The target is a BON domain-containing protein: MTLTERIALPSDGGQTASGAEIRRGAEGILSWLLRSPADDIRISVEPDGRVVLEGTLQHDHQRRIIERRMLSLAQVVSVDNRILVPTAACPEDLREQLLAALRSDEVIDPSRIYVTTYGTTVHLDGTVPSPEQRALAGRVILRHPAVHDLRNNLRILRSYL

The starting design is a 63-residue minibinder: MIIEYDPYIEMVYVLMENGEWVPVFDIIKNNPKLFKIYAQALEKYRDDPDGMSKYVEKYILNQ

Computed backbone of the complex, before any changes:
């Protein structure tokens, strides 16, 4: 299915300047957003500027970013986000696997990092001594195949000793 | 070049010539100077995706 086929505009909206701009913007968003063959999105634009998002994305962060990006298009008034994100099985010991991954990294000091899992969503809380360690900790978590979404709430505390 | 920022997982992606989207982190992680600049930009631009994309293009990917 082509990007054009994923976007439905009002009957002659694709031939107007406004419709063409919405189509171009939406095609741009989809080109970077669709990362998996299992991702399946349709965008419908109504005459009043209401956009309906339907289908399936593999990760909740994708669901949230498409809404934000569609709202940034000038002709879009509102977004009705009906996208489903599948519930994926995760290891019962996912938290312990993530803690082990953090401990295995020679740069990260995990002693003040707290990992909480909610299915395939992970929250990081606590403190790290630098922006570099915060970014690296997040990347280590996201590398795990069972992790679908991350809330990186680590605070930077440079006097961390 | 074409750059996208997902602030919800704090990942910046660049479109490579082969059509693949690659995390910028993976391109620069072995360059300590660029990695420091990148990590600081993530803090500064957490709520400004367009600003983050422009900053990464100008100061990190265009040497």
């Amino acid at each position: 299915m082509t990007l054009t086929e994923r976007i439905a505009l009002p009957s002659d909206g694709g031939q107007t300047a406004s419709g063409a701009e919405i189509r171009r913007g939406a095609e741009g968003i989809l080109s970077w957003l669709l990362r998996s063959p299992a991702d399946d999105i349709r965008i419908s634009v109504e005459p009043d500027g209401r956009v309906v998002l339907e289908g399936t994305l593999q990760h909740d962060h994708q669901r949230r970013i498409i809404e934000r990006r569609m709202l940034s298009l000038a002709q879009v008034v509102s977004v009705d986000n009906r996208i489903l994100v599948p519930t994926a099985a995760c290891p019962e010991d996912l938290r312990e696997q993530l803690l082990a991954a953090l401990r295995s990294d020679e740069v990260i000091d995990p002693s003040r990092i707290y990992v909480t899992t909610y299915g395939t969503t992970v929250h990081l809380d606590g403190t790290v001594p630098s922006p570099e360690q915060r970014a690296l900790a997040g990347r280590v978590i996201l590398r795990h195949p069972a992790v679908h979404d991350l809330r990186n709430n680590l605070r930077i505390l440079r006097s961390y000793l | 070049m074409i750059i996208e920022y997902d602030p919800y997982i704090e990942m910046v992606y660049v479109l490579m010539e082969n059509g693949e989207w690659v995390p910028v982190f993976d391109i620069i992680k072995n360059n300590p100077k660029l990695f420091k600049i990148y990590a600081q930009a993530l803090e500064k631009y957490r709520d400004d995706p367009d600003g983050m994309s422009k900053y990464v293009e100008k100061y990190i990917l265009n040497q």

The site is largely helical and rich in arginine. One part includes target W32, R35, H61, R64, I65, R68 and R69, and the other includes target P131, E132, R134, A135, L136, R139, L142 and R143, along with L150 on a strand. The binder meets this surface with three strands, a loop and several helices. All structures and binding effects described here are computed, and only experiments could confirm them. Every mutation is in the binder, and each candidate is made from and compared with the incumbent, the best design so far.

Does P23M/F25L enhance binding to the target? Yes, it is predicted to. Binder P23, on the third strand, has no stable contact, whereas M23 reaches target L142 and R143. On the first helix, L25 keeps the contact that F25 makes with target R139 and trades L136 for A135. Methionine plausibly suits the nonpolar surface offered by a leucine and an arginine's carbon chain, but neither mutation is tested alone. Both carry forward in the new incumbent.

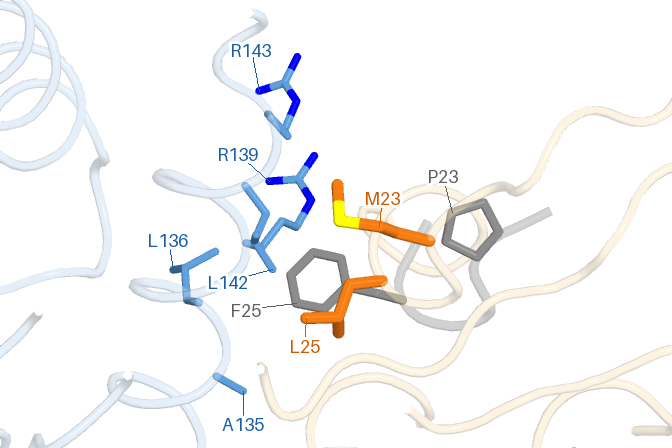
P23M and F25L are shown with target A135, L136, R139, L142 and R143, with old side chains in gray, new ones in orange and target residues in blue. In every panel, a dashed line is a polar contact in that particular model; only those that persist from model to model count as bonds in the text.

Is there any binding benefit from E17W? The prediction is no benefit and no harm. This binder loop position only grazes target R35, whether it holds glutamate or tryptophan. A large ring helps mainly when it can be buried, and it seems to find little to cover here. The incumbent stays.

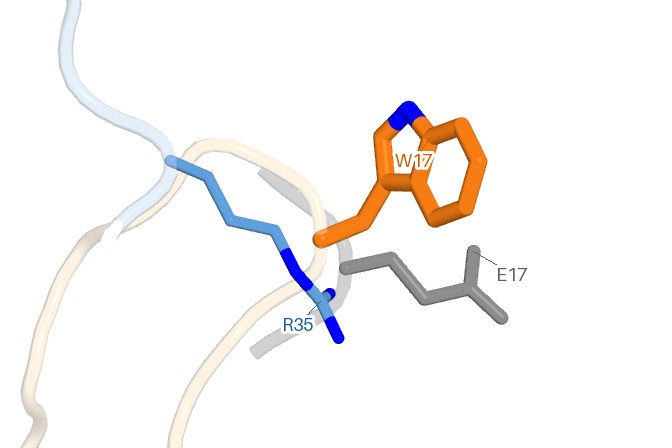
E17W is shown beside target R35.

Suppose the budget covers only candidates that improve binding. Does M11Q qualify? It doesn't; predicted binding goes down. Binder M11, on the second strand, lies against target R139 and L142, while Q11 keeps only L142. Binder M23 also loses target R143, L25 loses target A135, and D6 loses its packing with target H61. A polar amide probably fits this nonpolar contact less well, so M11 stays.

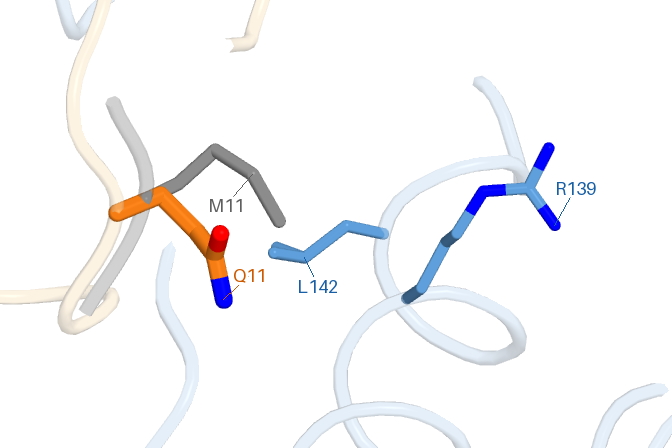
M11Q is shown with target R139 and L142.

Does E10Q strengthen binding? No, computed binding is essentially unaltered. The salt bridge from binder E10 to target R134 becomes a hydrogen bond, which suggests that a neutral polar partner can serve here. Elsewhere, binder M23 gains target R139, while binder I9 and K29 lose some packing. The mutation is not kept.

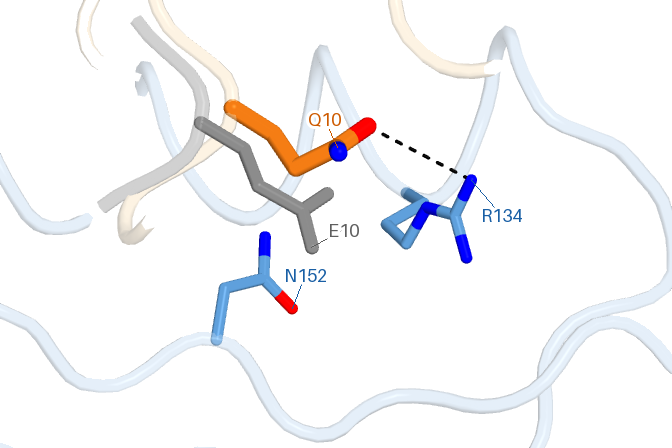
E10Q is shown with target R134 and N152.

Does E4D/Y13R bring any benefit? None; it is a severe predicted liability, leaving no reliable bound arrangement. In the incumbent, binder E4 forms salt bridges with target R68 and R69 and touches target L33 and I65, while binder Y13 rests against target H61 and hydrogen-bonds to it. Aspartate shortens the acid's reach, and arginine brings positive charge to an already positive site. Either could be responsible, and both are dropped.

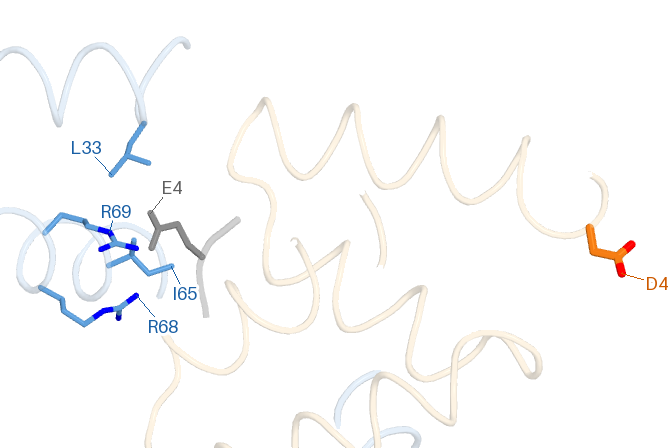
E4D is laid onto the incumbent's pose beside target L33, I65, R68 and R69.

If only stronger binders are worth making, does F35Y qualify? It doesn't; predicted binding falls sharply. Binder F35, on the second helix, sits against target E132 and L136, and with tyrosine the binder cannot be placed with confidence. The only addition is a hydroxyl, which may crowd the contact or be buried without a suitable partner. The incumbent stands.

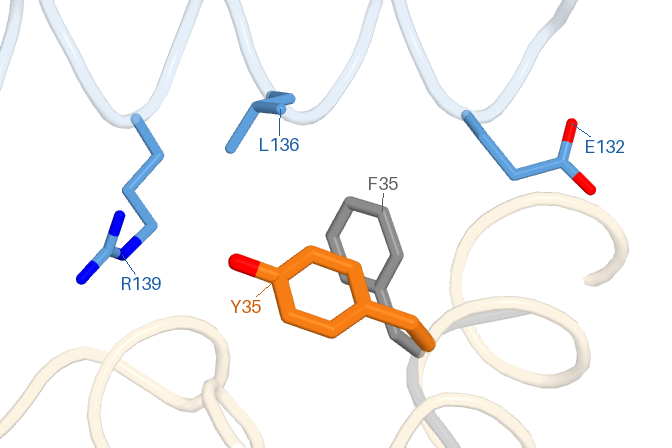
F35Y is overlaid on the incumbent's pose with target E132, L136 and R139.

Does Y5M enhance binding? No, it greatly reduces predicted binding, and no dependable complex emerges. Binder Y5 hydrogen-bonds to target R68 through the backbone, which methionine could also do, so the contacts don't explain the loss. The ring may help hold the first strand in position. Y5 is retained.

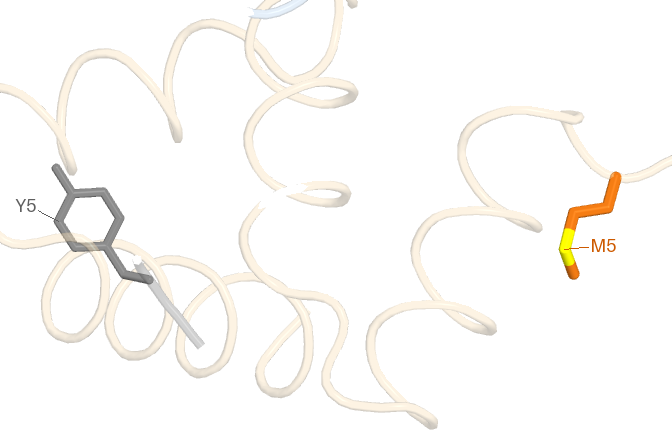
Y5M is laid onto the incumbent's pose, with no target residue near enough to draw.

Is anything gained from M16N? Neither benefit nor harm is expected. Binder M16 only brushes target R35, and N16 has no lasting contact. Binder D6 and W21 lose target I65, and binder F35 loses target E132, apparently at little cost. Position 16 seems peripheral, and the incumbent stays.

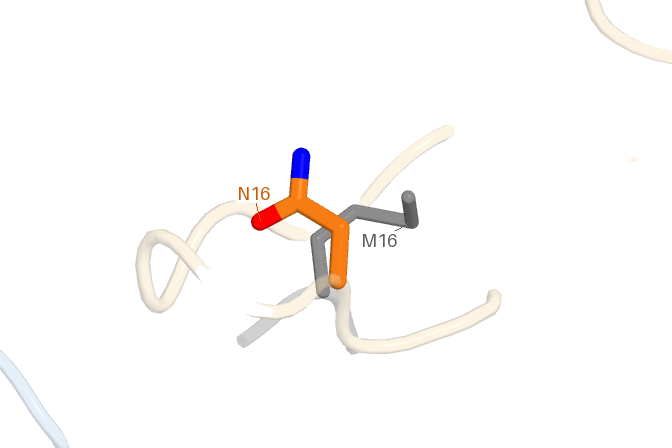
M16N is shown with no target residue close enough to include.

Does Y13Q earn a place in a budget reserved for improvements? It doesn't; modelled binding drops steeply, and the binder's placement becomes uncertain. Binder Y13 offers target H61 both an aromatic surface and a hydrogen bond. Glutamine can form hydrogen bonds too, but it is shorter and has no ring, so tyrosine's shape and reach probably matter. Y13 stays.

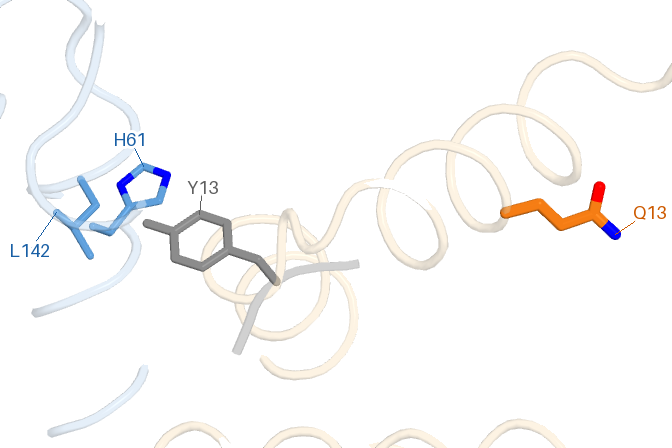
Y13Q is superimposed on the incumbent's pose beside target H61 and L142.

Does P7L/D26N improve binding? No, predicted binding is far weaker, with no trustworthy bound structure. Binder D26 forms salt bridges with target R139 and R143, which neutral asparagine cannot preserve. Binder P7 has no consistent target contact in the incumbent, but its rigid ring may shape the loop after the first strand. Lost charge and lost rigidity cannot be separated here, and neither mutation is kept.

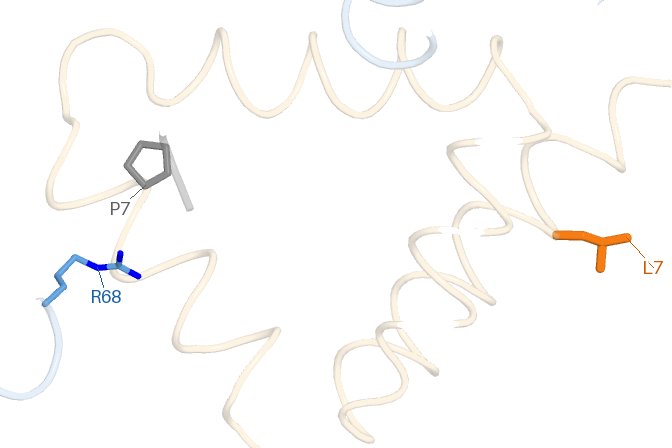
P7L is laid onto the incumbent's pose near target R68.

Is there any binding benefit from I2V/Y13I? None; the pair is a major computed liability, and no convincing complex is found. Valine shortens binder I2, which touches target W32, while isoleucine at binder position 13 removes the ring and hydroxyl that engage target H61. The Y13Q result makes the lost tyrosine a plausible cause, though the effect of I2V alone is unknown. Both are discarded.

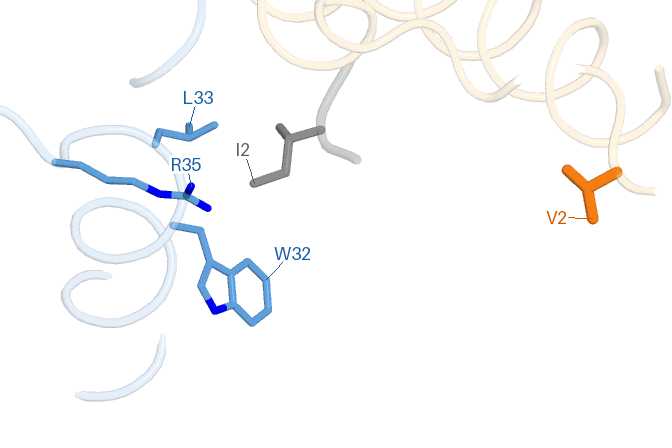
I2V is overlaid on the incumbent's pose with target W32, L33 and R35.

With better binding as the requirement, does E4S qualify? It doesn't; predicted binding goes far down, and the binder has no well-defined position on the target. Serine is uncharged and probably too short to replace binder E4, either in its salt bridges to target R68 and R69 or against target L33 and I65. This single mutation shows that position 4 matters independently of Y13. The glutamate stays.

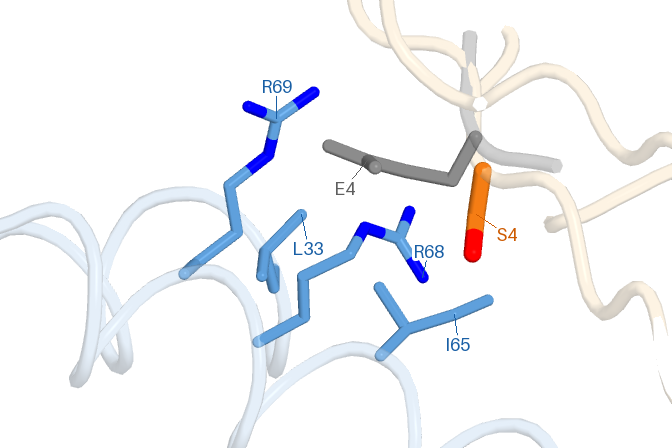
E4S is superimposed on the incumbent's pose beside target L33, I65, R68 and R69.

Does E17P enhance binding? Yes, modelled binding improves. Like the glutamate, binder P17 only skims target R35. Binder F35 trades target E132 for A135, and binder M11 loses target R139, so the contacts offer no clear explanation. Since tryptophan makes no difference here, removing the charge is unlikely to be enough; proline may instead steady the loop in a useful shape. E17P joins P23M/F25L in the incumbent.

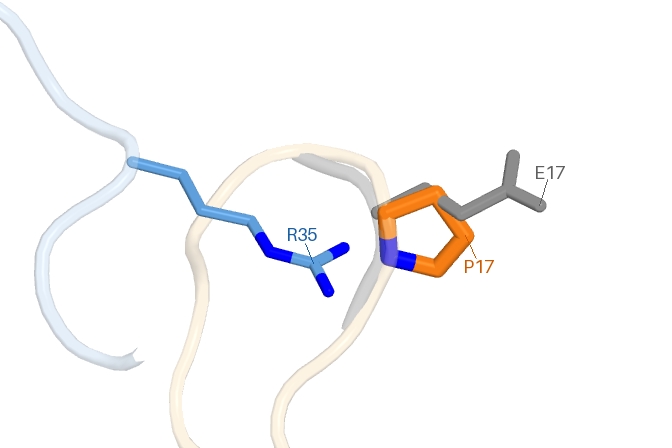
E17P is shown beside target R35.

Does Y8M/K29Y offer any benefit? No benefit and no harm are predicted. Binder M8 keeps target R64 and adds R151. Binder Y29 removes a positive charge near target R139, lies against target L136 and R139, and hydrogen-bonds to target D105. Binder E43 also gains a salt bridge to target R134. Added contacts need not improve predicted affinity, perhaps because polar groups must shed water to make them. Neither mutation carries forward.

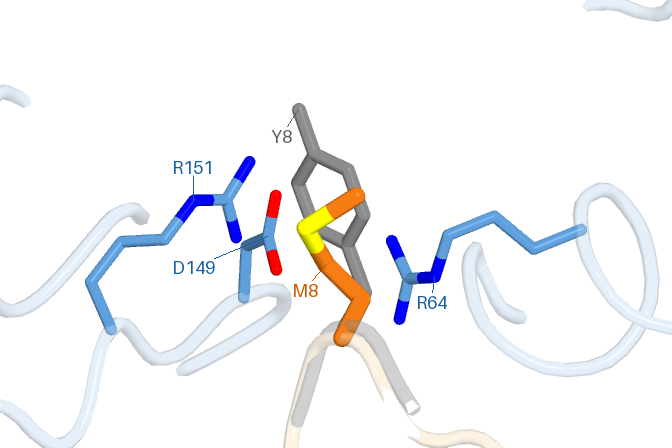
Y8M is shown with target R64, D149 and R151.

Would K29Q qualify on a budget for gains alone? It wouldn't; computed binding is flat. Binder K29 lies against the similarly charged target R139, and glutamine replaces that contact with a hydrogen bond, while binder F35 loses target A135. The repulsion may be mild, which would also fit the unchanged result with Y8M/K29Y. K29 stays.

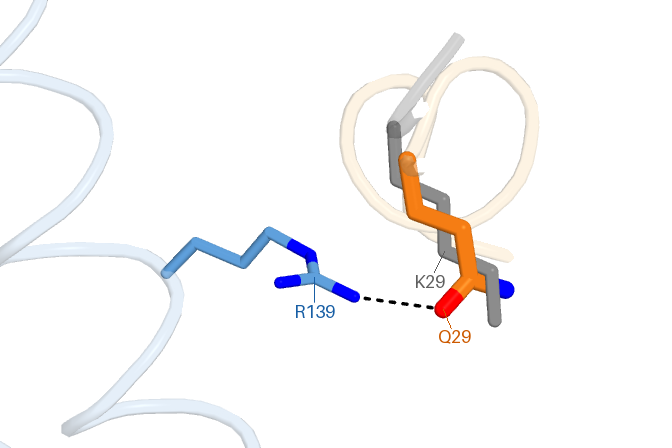
K29Q is shown next to target R139.

Does E4L strengthen binding? No, it is predicted to weaken binding greatly. Binder L4 still touches target I65 but loses target L33 and the salt bridges to R68 and R69. Binder Y13 also loses its hydrogen bond to target H61, and a new salt bridge from binder D6 to target R68 does not compensate. Together with E4S, this suggests that position 4 needs charge as well as bulk. E4 is retained.

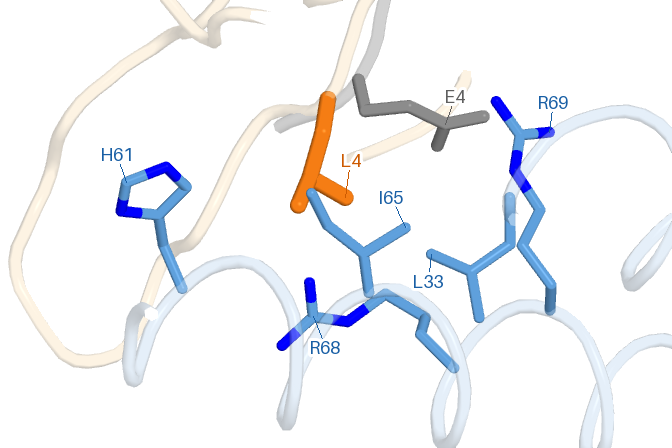
E4L is shown with target L33, H61, I65, R68 and R69.

Is there any binding benefit from F35L? Yes, a predicted benefit. Binder F35 touches target A135 and L136, whereas L35 touches target E132 and L136. Binder M11, M23 and D26 all gain packing against target R139. A smaller, nonaromatic side chain may let this face settle more closely, consistent with the poor result for the larger tyrosine. F35L enters the incumbent.

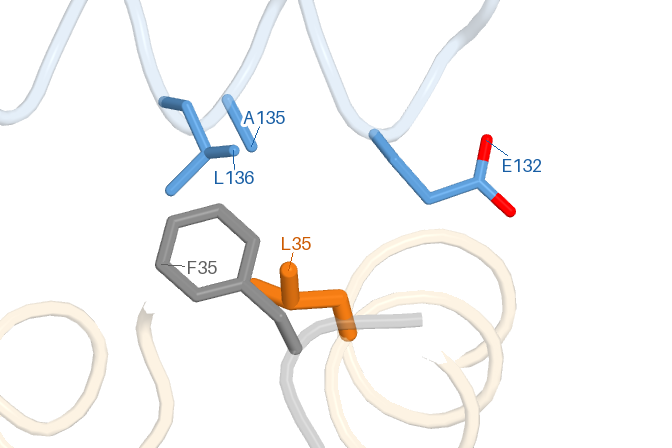
F35L is shown with target E132, A135 and L136.

If only improvements are funded, does E10Q/M23V qualify? It doesn't; expected binding falls a long way. Binder Q10 has no persistent contact in place of the salt bridge to target R134, and binder V23 keeps target R139 but loses L142 and R143. Contacts also shift across the site, with binder D6 losing its packing against target H61 and I65. Valine's short reach is a likely culprit, since E10Q alone is neutral in an earlier incumbent, although Q10 keeps a hydrogen bond there. Both mutations are dropped.

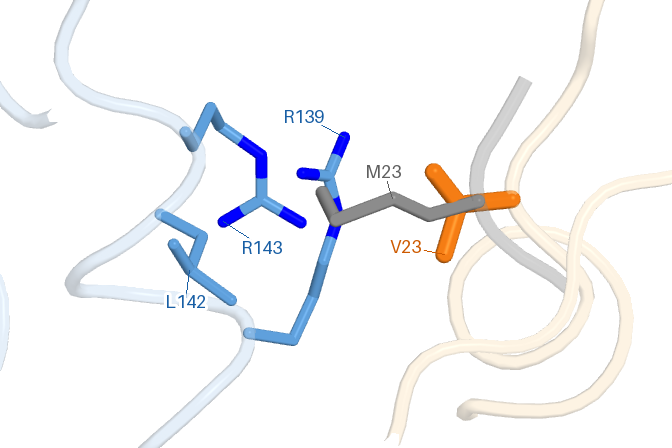
M23V is shown with target R139, L142 and R143.

Does L35M enhance binding? No, predicted binding is about the same. Binder M35 meets target E132 and L136 just as leucine does, although binder D26 loses packing against target R139 and R143. The position appears to accept either nonaromatic, hydrophobic side chain, and L35 stays.

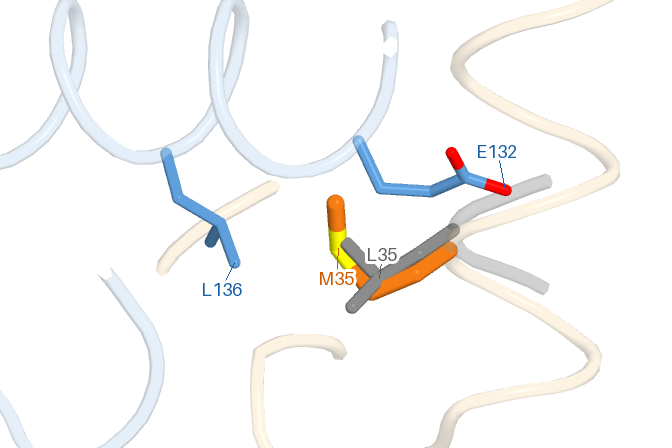
L35M is shown beside target E132 and L136.

The best design overall carries E17P/P23M/F25L/F35L, has a confidently modelled interface, and is predicted to bind far better than the start: MIIEYDPYIEMVYVLMPNGEWVMVLDIIKNNPKLLKIYAQALEKYRDDPDGMSKYVEKYILNQ

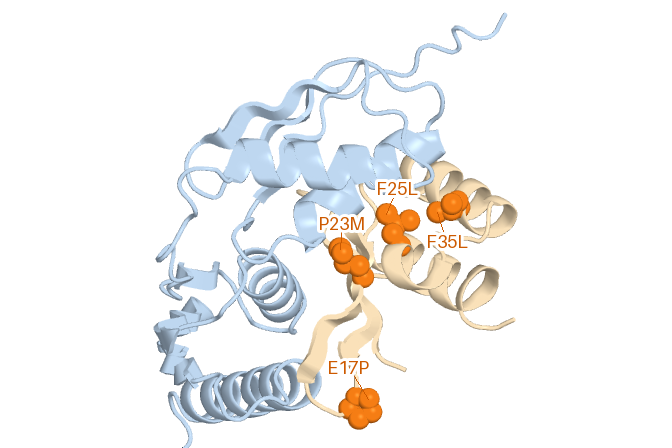
The whole final complex is shown with the target in pale blue, the binder in pale orange and the side chains that differ from the start as orange spheres.

The predictions favor a binder that combines well-placed acids with closely fitting nonpolar side chains. On one part of the site, they favor glutamate at binder position 4, reaching target R68 and R69, and tyrosine at 13, against target H61. Binder Y5 also appears necessary, perhaps for structural support. On the other part, they favor methionines at binder positions 11 and 23 around target R139 and L142, with leucine at 25, although the gains at 23 and 25 are only seen together. Binder position 35 does best with leucine or methionine against target E132 and L136. Binder D26 is worth preserving opposite target R139, though its evidence comes from a paired mutation, and proline is favored in the loop at 17.

The predictions argue against serine or leucine at binder position 4, replacing the tyrosine at 5 or 13, a polar amide at 11, tyrosine at 35 and, less certainly, a short side chain at 23. They give no reason to add bulk at 17 or to seek extra contacts at 8 and 29, where the mutations tried leave computed binding unchanged.